Client: My target is a YncE family protein from Pseudonocardiaceae: MVDVRKNSLTVYDVPRRQRLAEMPAGDGTTHVIAGSRGRLLVADTEGDAITIFGLDPEPRMLDRLSLPGSPYGISYDDARDRLWVTLTATNEVVAIDFSGAAPRVAIRLPTIRQPNTVAVNSATGRIFVASPNEGALQLIDP

My starting binder is this nanobody: EVQLVESGGGLVQAGGSLRLSCVASGITVSKALLAWYRQPPGNERDWVAVINKDFILYADSVKGRFTVSRDNAKNTLYLQMNSLEPEDTATYYCWDFKNKIWGQGTLVTVSS

Modelled complex:
Amino acid sequence: MVDVRKNSLTVYDVPRRQRLAEMPAGDGTTHVIAGSRGRLLVADTEGDAITIFGLDPEPRMLDRLSLPGSPYGISYDDARDRLWVTLTATNEVVAIDFSGAAPRVAIRLPTIRQPNTVAVNSATGRIFVASPNEGALQLIDP
Amino acid sequence: EVQLVESGGGLVQAGGSLRLSCVASGITVSKALLAWYRQPPGNERDWVAVINKDFILYADSVKGRFTVSRDNAKNTLYLQMNSLEPEDTATYYCWDFKNKIWGQGTLVTVSS
Repeated sequence: MVDVRKNSLTVYDVPRRQRLAEMPAGDGTTHVIAGSRGRLLVADTEGDAITIFGLDPEPRMLDRLSLPGSPYGISYDDARDRLWVTLTATNEVVAIDFSGAAPRVAIRLPTIRQPNTVAVNSATGRIFVASPNEGALQLIDP
Repeated sequence: EVQLVESGGGLVQAGGSLRLSCVASGITVSKALLAWYRQPPGNERDWVAVINKDFILYADSVKGRFTVSRDNAKNTLYLQMNSLEPEDTATYYCWDFKNKIWGQGTLVTVSS
């Protein structure tokens, strides 16, 4: 079942469920993704933060945004300059807006239990939130 | 107490290959956010690749030619460099984002 916010639907996809079951489910590994302008965006699950690094000419921390709730899954929406983050301790998904001078939480939504994976379709802005341990997949049109 | 030691640099002809090693102590390579950087003679450092367990990012200048990997049993990060060009001449460093530690570097010279 697919649960899509605004037009909510929860979908179980057997091939996708198999792939989701192989994904890390809170093994303590730091999740990292490339953001815009050559930045690395790091979900610090135990530190309750998103850390932003610049790479050029030398690596340095550009910012650290406090984000309580054990941030874990991340996905970047290039079209909207936005990082989606799952909060596994509070069962939320948030969007951090990077289009301004400083990153800020722009969207905060309740989601499925134990949300450890998020993906965004940059063409539409639709996100997918998955919990392999719960066998749940939610689609959200934010 | 955290140390990174690079090795494997040397002189190689253009078109050749080298494999660099970064042996770590005081951190666990399989869990760390690490990078390879390089510093060409007389120039600033420039990033080459970033890696953690599920994420690898390459600079455009090396994409398709360089591959990062690791050996968790030896706690070692590798940089496999293929199709080397004279512009790849540099001292190569590994970097640990968490502890903000550089290795001592290993020199790679690519002759034309």

How does it sit?

Consultant: Every structure and outcome we discuss is predicted by computation, not measured. Numbering runs sequentially along each chain, without an antibody scheme.

The nanobody covers a mostly hydrophobic patch. Its Leu33 in CDR1 and Val50 and Phe55 in CDR2 lie over target strand residues Val32, Ile33 and Leu40. Its Trp95 and Phe97 in CDR3 join framework residues against the target loop from Leu55 to Pro59, where binder Tyr37 hydrogen-bonds to the Leu55 backbone. We'll call the best design so far the template.

Client: Binder Leu33 rests on target Val32. Could L33Y weaken the interaction?

Consultant: Yes, it is predicted to weaken it greatly. No reliable pose emerges, so I can only infer that tyrosine's larger, polar-tipped ring fits poorly here.

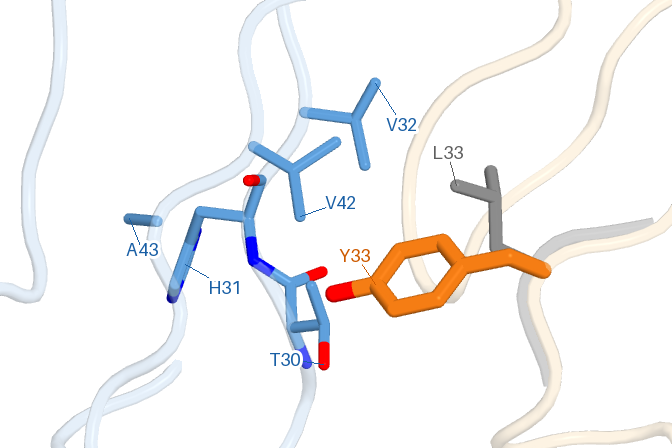
L33Y overlaid on the template's pose near target Val32 and Val42, with the old side chain gray, the new one orange and target residues blue. Here and below, any dashes link polar atoms that lie close in one sampled model; only those that persist from model to model count as bonds in the text.

Client: In CDR2, Asp54 has no steady contact, and Leu57 grazes target Ala34, Leu40 and Leu55. Does D54L+L57M reduce affinity?

Consultant: No, predicted affinity seems steady, and the template stays. Leu54 just brushes target His31, while Met57 settles against target Leu40. The pair probably buries too little extra surface to matter.

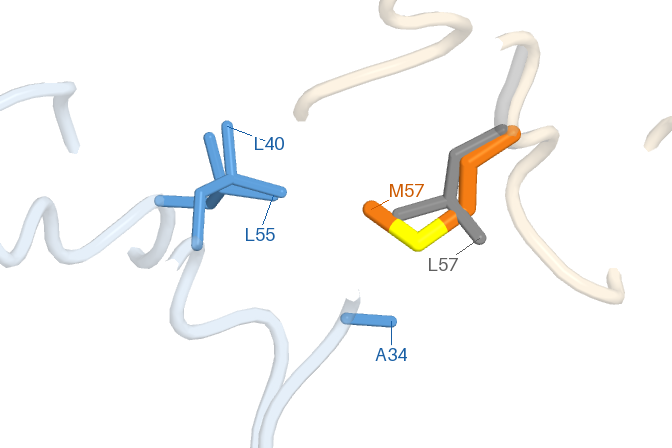
L57M beside target Ala34, Leu40 and Leu55.

Client: Binder Phe55 covers target Val32, Ile33 and Leu40, and binder Trp95 meets target Pro59. Up, down or flat: how does F55I+W95G affect binding?

Consultant: Far down, in the prediction, with no dependable pose. Removing two aromatic rings probably strips packing from both strands and loop, though I can't apportion the blame.

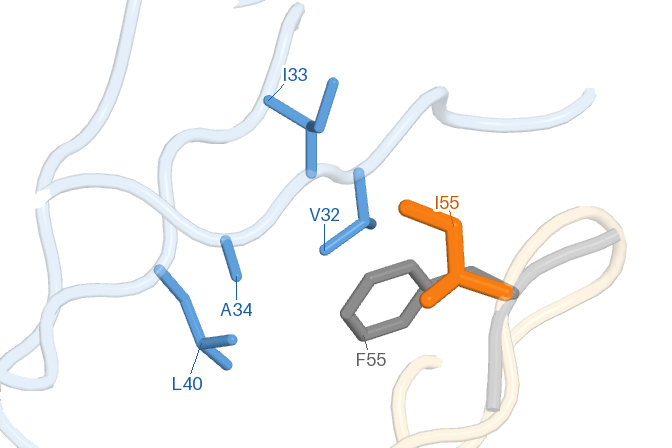
F55I overlaid on the template's pose near target Val32, Ile33 and Leu40.

Client: Lys53 in CDR2 skims target Thr29. What's the verdict on K53M?

Consultant: Neutral. Modelled binding is about the same, so the replacement is left behind. Methionine sits more closely against Thr29, but this peripheral contact apparently adds little.

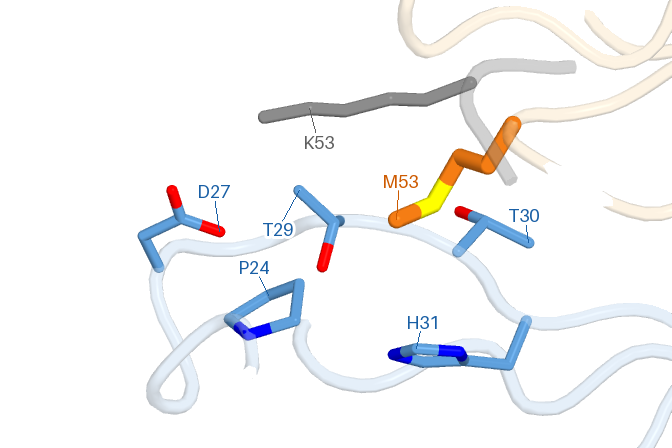
K53M near target Asp27, Thr29 and Thr30.

Client: Binder Leu33 touches target Val32, while binder Phe97 nestles among target Leu40, Phe53, Leu55 and Pro59. What consequence does L33I+F97I have?

Consultant: Predicted binding becomes much weaker, and the pose is uncertain. Isoleucine is still hydrophobic but branches close to the backbone, so shape probably matters at one or both positions.

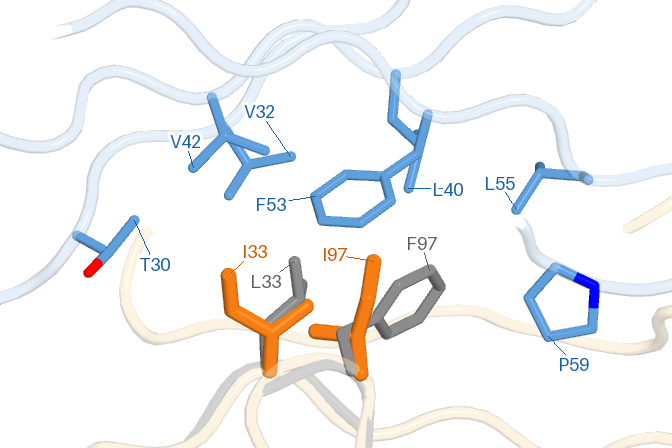
L33I+F97I overlaid on the template's pose near target Val32, Leu40, Phe53 and Pro59.

Client: Asn52 in CDR2 lightly touches target Val32. Does N52S reduce how well the binder holds on?

Consultant: No, the predicted hold becomes firmer, and N52S enters the template. Serine also only grazes Val32, so the contacts don't explain the gain. A smaller side chain might let the binder's loop settle more easily.

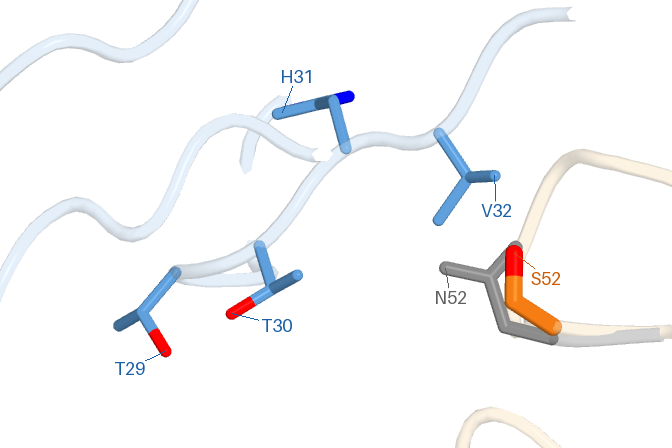
N52S near target Thr30, His31 and Val32.

Client: Binder Val50 presses against target Leu40 and Leu55. Could V50T weaken the interaction?

Consultant: Yes, a large loss is predicted. Threonine hardly reaches either leucine. It is nearly valine's shape but swaps a methyl for a hydroxyl, which is probably costly to bury against side chains that offer no hydrogen bond.

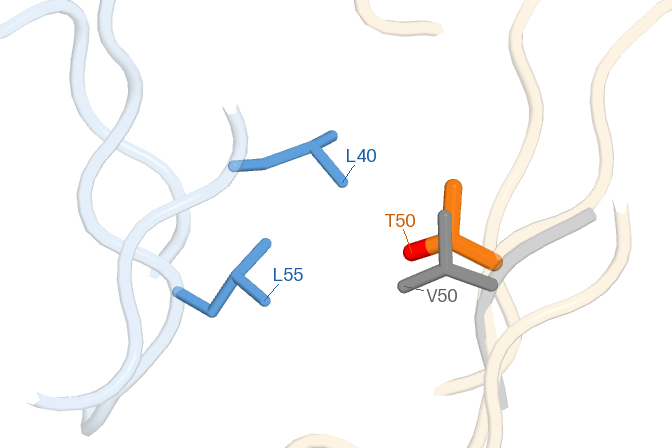
V50T beside target Leu40 and Leu55.

Client: Back to binder Leu33, on target Val32. Does L33W reduce affinity?

Consultant: Yes, computed affinity falls sharply, with no trustworthy pose. As with tyrosine, I suspect there is too little room for an aromatic ring.

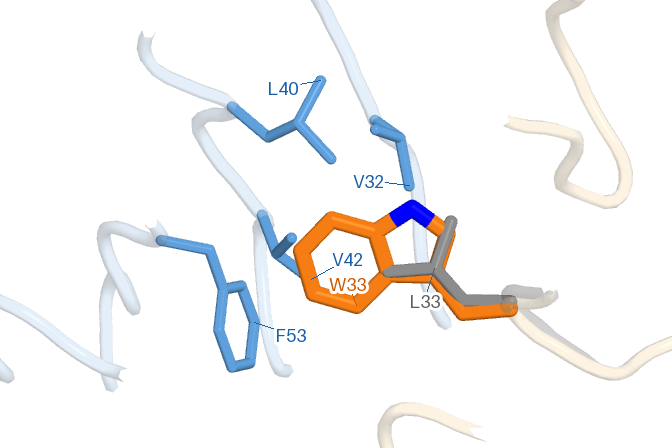
L33W overlaid on the template's pose near target Val32, Leu40, Val42 and Phe53.

Client: Binder Phe55 lies across target Val32, Ile33 and Leu40. Is F55E up, down or flat?

Consultant: Steeply down, by prediction, and the binder can't be placed with confidence. Glutamate would remove the ring's packing and bring a charge onto a nonpolar surface.

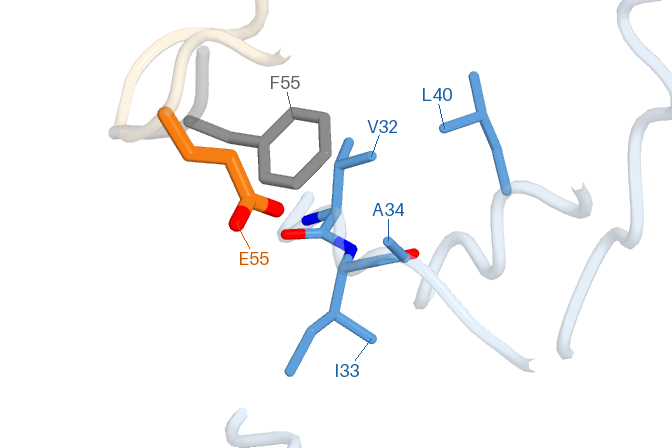
F55E overlaid on the template's pose near target Val32, Ile33 and Leu40.

Client: Binder Leu57 now just brushes target Leu40 and Leu55. What's the verdict on L57R?

Consultant: Neutral, with expected binding about level and the template unchanged. Arginine grazes target Ala34, and binder Phe97 loses its packing against target Leu40. The flexible side chain may keep its charge in water, which would explain the tolerance.

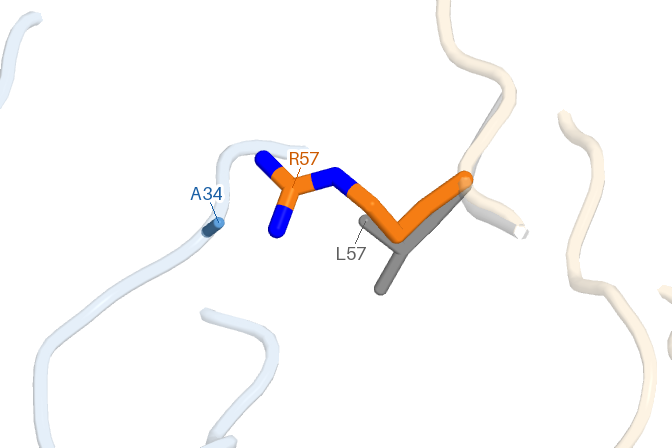
L57R near target Ala34, with the template overlaid on the new pose.

Client: Binder Phe97 contacts target Leu40, Phe53, Leu55 and Pro59. What does F97K do to binding?

Consultant: It is predicted to become far weaker, with no convincing pose. Lysine probably can't fill that hydrophobic cluster as a flat ring does, and burying its charge would be expensive.

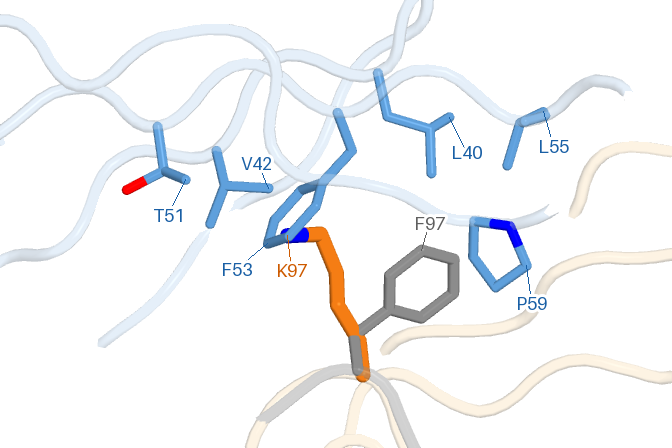
F97K overlaid on the template's pose near target Leu40, Phe53, Leu55 and Pro59.

Client: Take the same phenylalanine, in the same cluster. Does F97Y loosen the binder's hold?

Consultant: Yes, the modelled hold is greatly reduced, again without a reliable pose. Tyrosine adds only a hydroxyl, which suggests the ring's tip has no spare room or no polar partner.

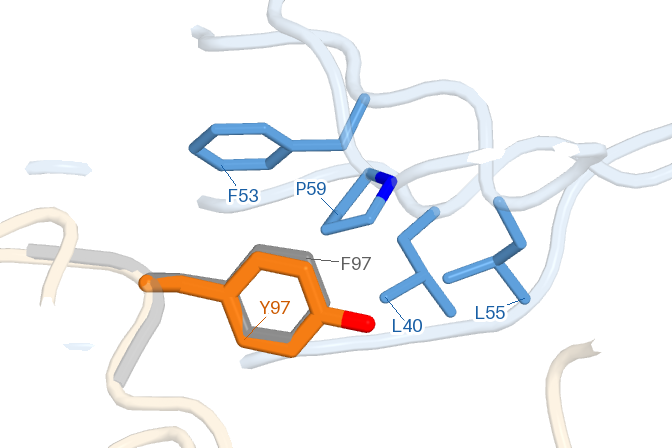
F97Y overlaid on the template's pose near target Leu40, Phe53, Leu55 and Pro59.

Client: Binder Leu57 makes only glancing contact with target Leu40 and Leu55. Could L57F weaken the interaction?

Consultant: Yes, it is expected to weaken it severely. The new ring lies on target Val32, Ile33, Ala34 and Leu40, and binder Ser52 closes onto Val32. However, binder Phe55 loses its packing against Ile33 and Leu40. The two rings seem to compete for one surface, so new contacts come at the expense of existing ones.

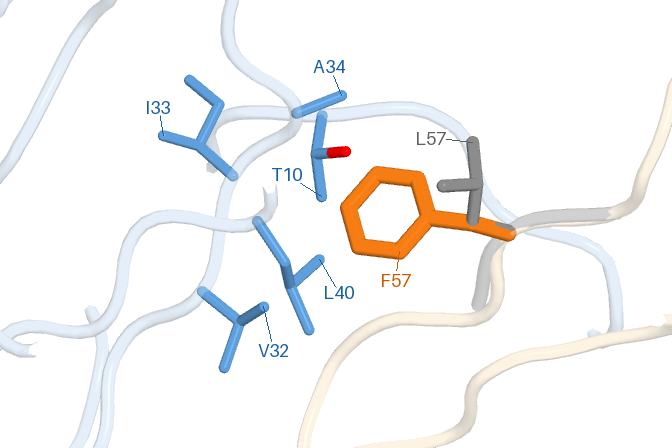
L57F near target Val32, Ile33, Ala34 and Leu40, with the template overlaid on the new pose.

Client: Binder Phe55 sits on target Val32, Ile33 and Leu40, and binder Phe97 in the cluster around target Phe53. Up, down or flat for F55Y+F97R?

Consultant: Predicted binding goes far down, and no credible pose remains. Arginine could be enough to explain it, given the lysine result, but the tyrosine's own effect can't be separated out.

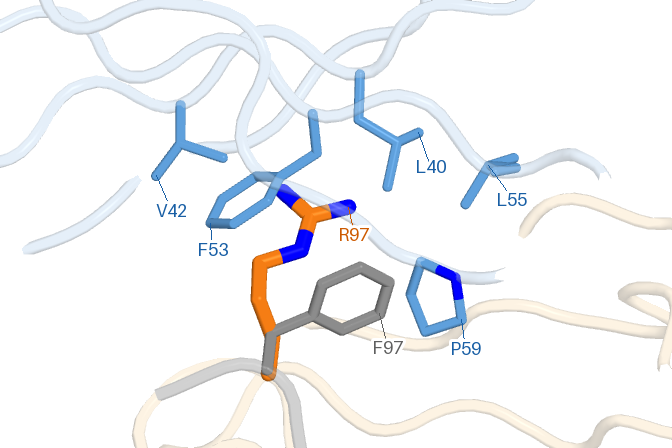
F97R overlaid on the template's pose near target Leu40, Phe53, Leu55 and Pro59.

Client: Staying with binder Phe55 on target Val32, Ile33 and Leu40, what's the verdict on F55W?

Consultant: Unfavorable, with weaker predicted binding, though milder than with glutamate. Tryptophan rests on target Thr30 and Val32, giving up Ile33 and Leu40, while binder Leu57 gains target Ala34. The larger ring apparently keeps some packing but matches the patch less well.

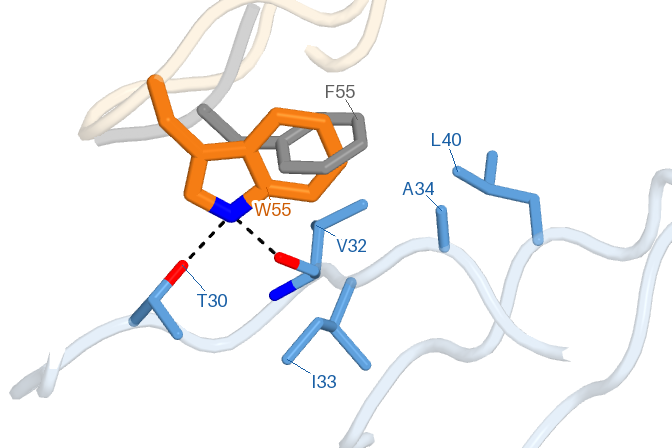
F55W near target Thr30, Val32, Ile33 and Leu40.

Client: In the template, binder Lys53 has no steady contact, and binder Leu57 skims target Leu40 and Leu55. What consequence does K53N+L57W have?

Consultant: Predicted binding becomes stronger, and both replacements join the template. Asn53 merely brushes target Thr30, whereas Trp57 spreads over target Ala34, Gly38, Arg39, Leu40 and Leu55. Binder Ser52 also settles onto target Val32.

Unlike phenylalanine at this position, tryptophan reaches neighboring surface and lets binder Phe55 keep its contacts. That plausibly explains the gain, although neither replacement appears alone.

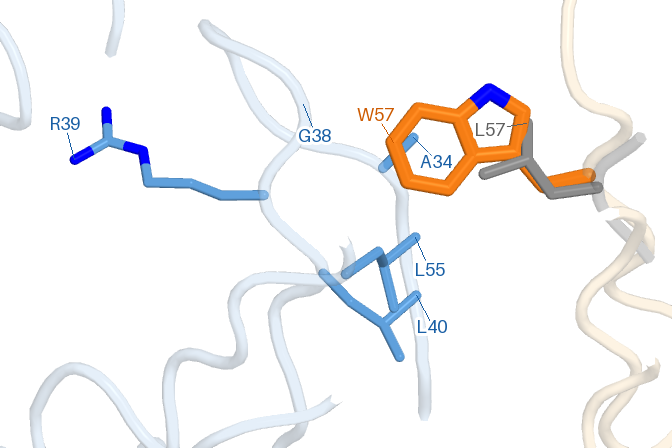
L57W beside target Ala34, Gly38, Arg39, Leu40 and Leu55.

Client: Which design comes out best across the rounds?

Consultant: N52S+K53N+L57W, which is predicted to bind better than the start, with moderate confidence in its interface. Its sequence is: EVQLVESGGGLVQAGGSLRLSCVASGITVSKALLAWYRQPPGNERDWVAVISNDFIWYADSVKGRFTVSRDNAKNTLYLQMNSLEPEDTATYYCWDFKNKIWGQGTLVTVSS

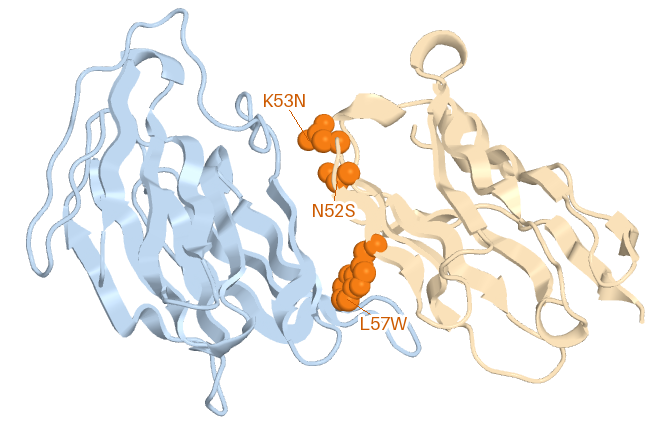
The final complex, with the target pale blue, the binder pale orange and the side chains of N52S+K53N+L57W as orange spheres.

Client: So what does this target want from a binder?

Consultant: The predictions favor closely fitted hydrophobic side chains over target Val32, Leu40, Phe53, Leu55 and Pro59. On the binder, that means aliphatic Leu33, small nonpolar Val50, and plain phenyl rings at Phe55 and Phe97. Binder Tyr37, Glu44, Trp47, Trp95 and Trp102 line the target loop, although no round isolates their contributions.

They also favor small Ser52 in CDR2 and, together with Asn53, a broad Trp57 that extends the interface toward target Gly38 and Arg39. Binder positions 53, 54 and 57 accept some variety.

They disfavor aromatic bulk at binder position 33, an added hydroxyl at 50 or 97, charge at 55 or 97, a larger ring at 55, and a ring at 57 that takes over Phe55's surface. Added contact appears most useful when it covers new ground and leaves the existing packing intact.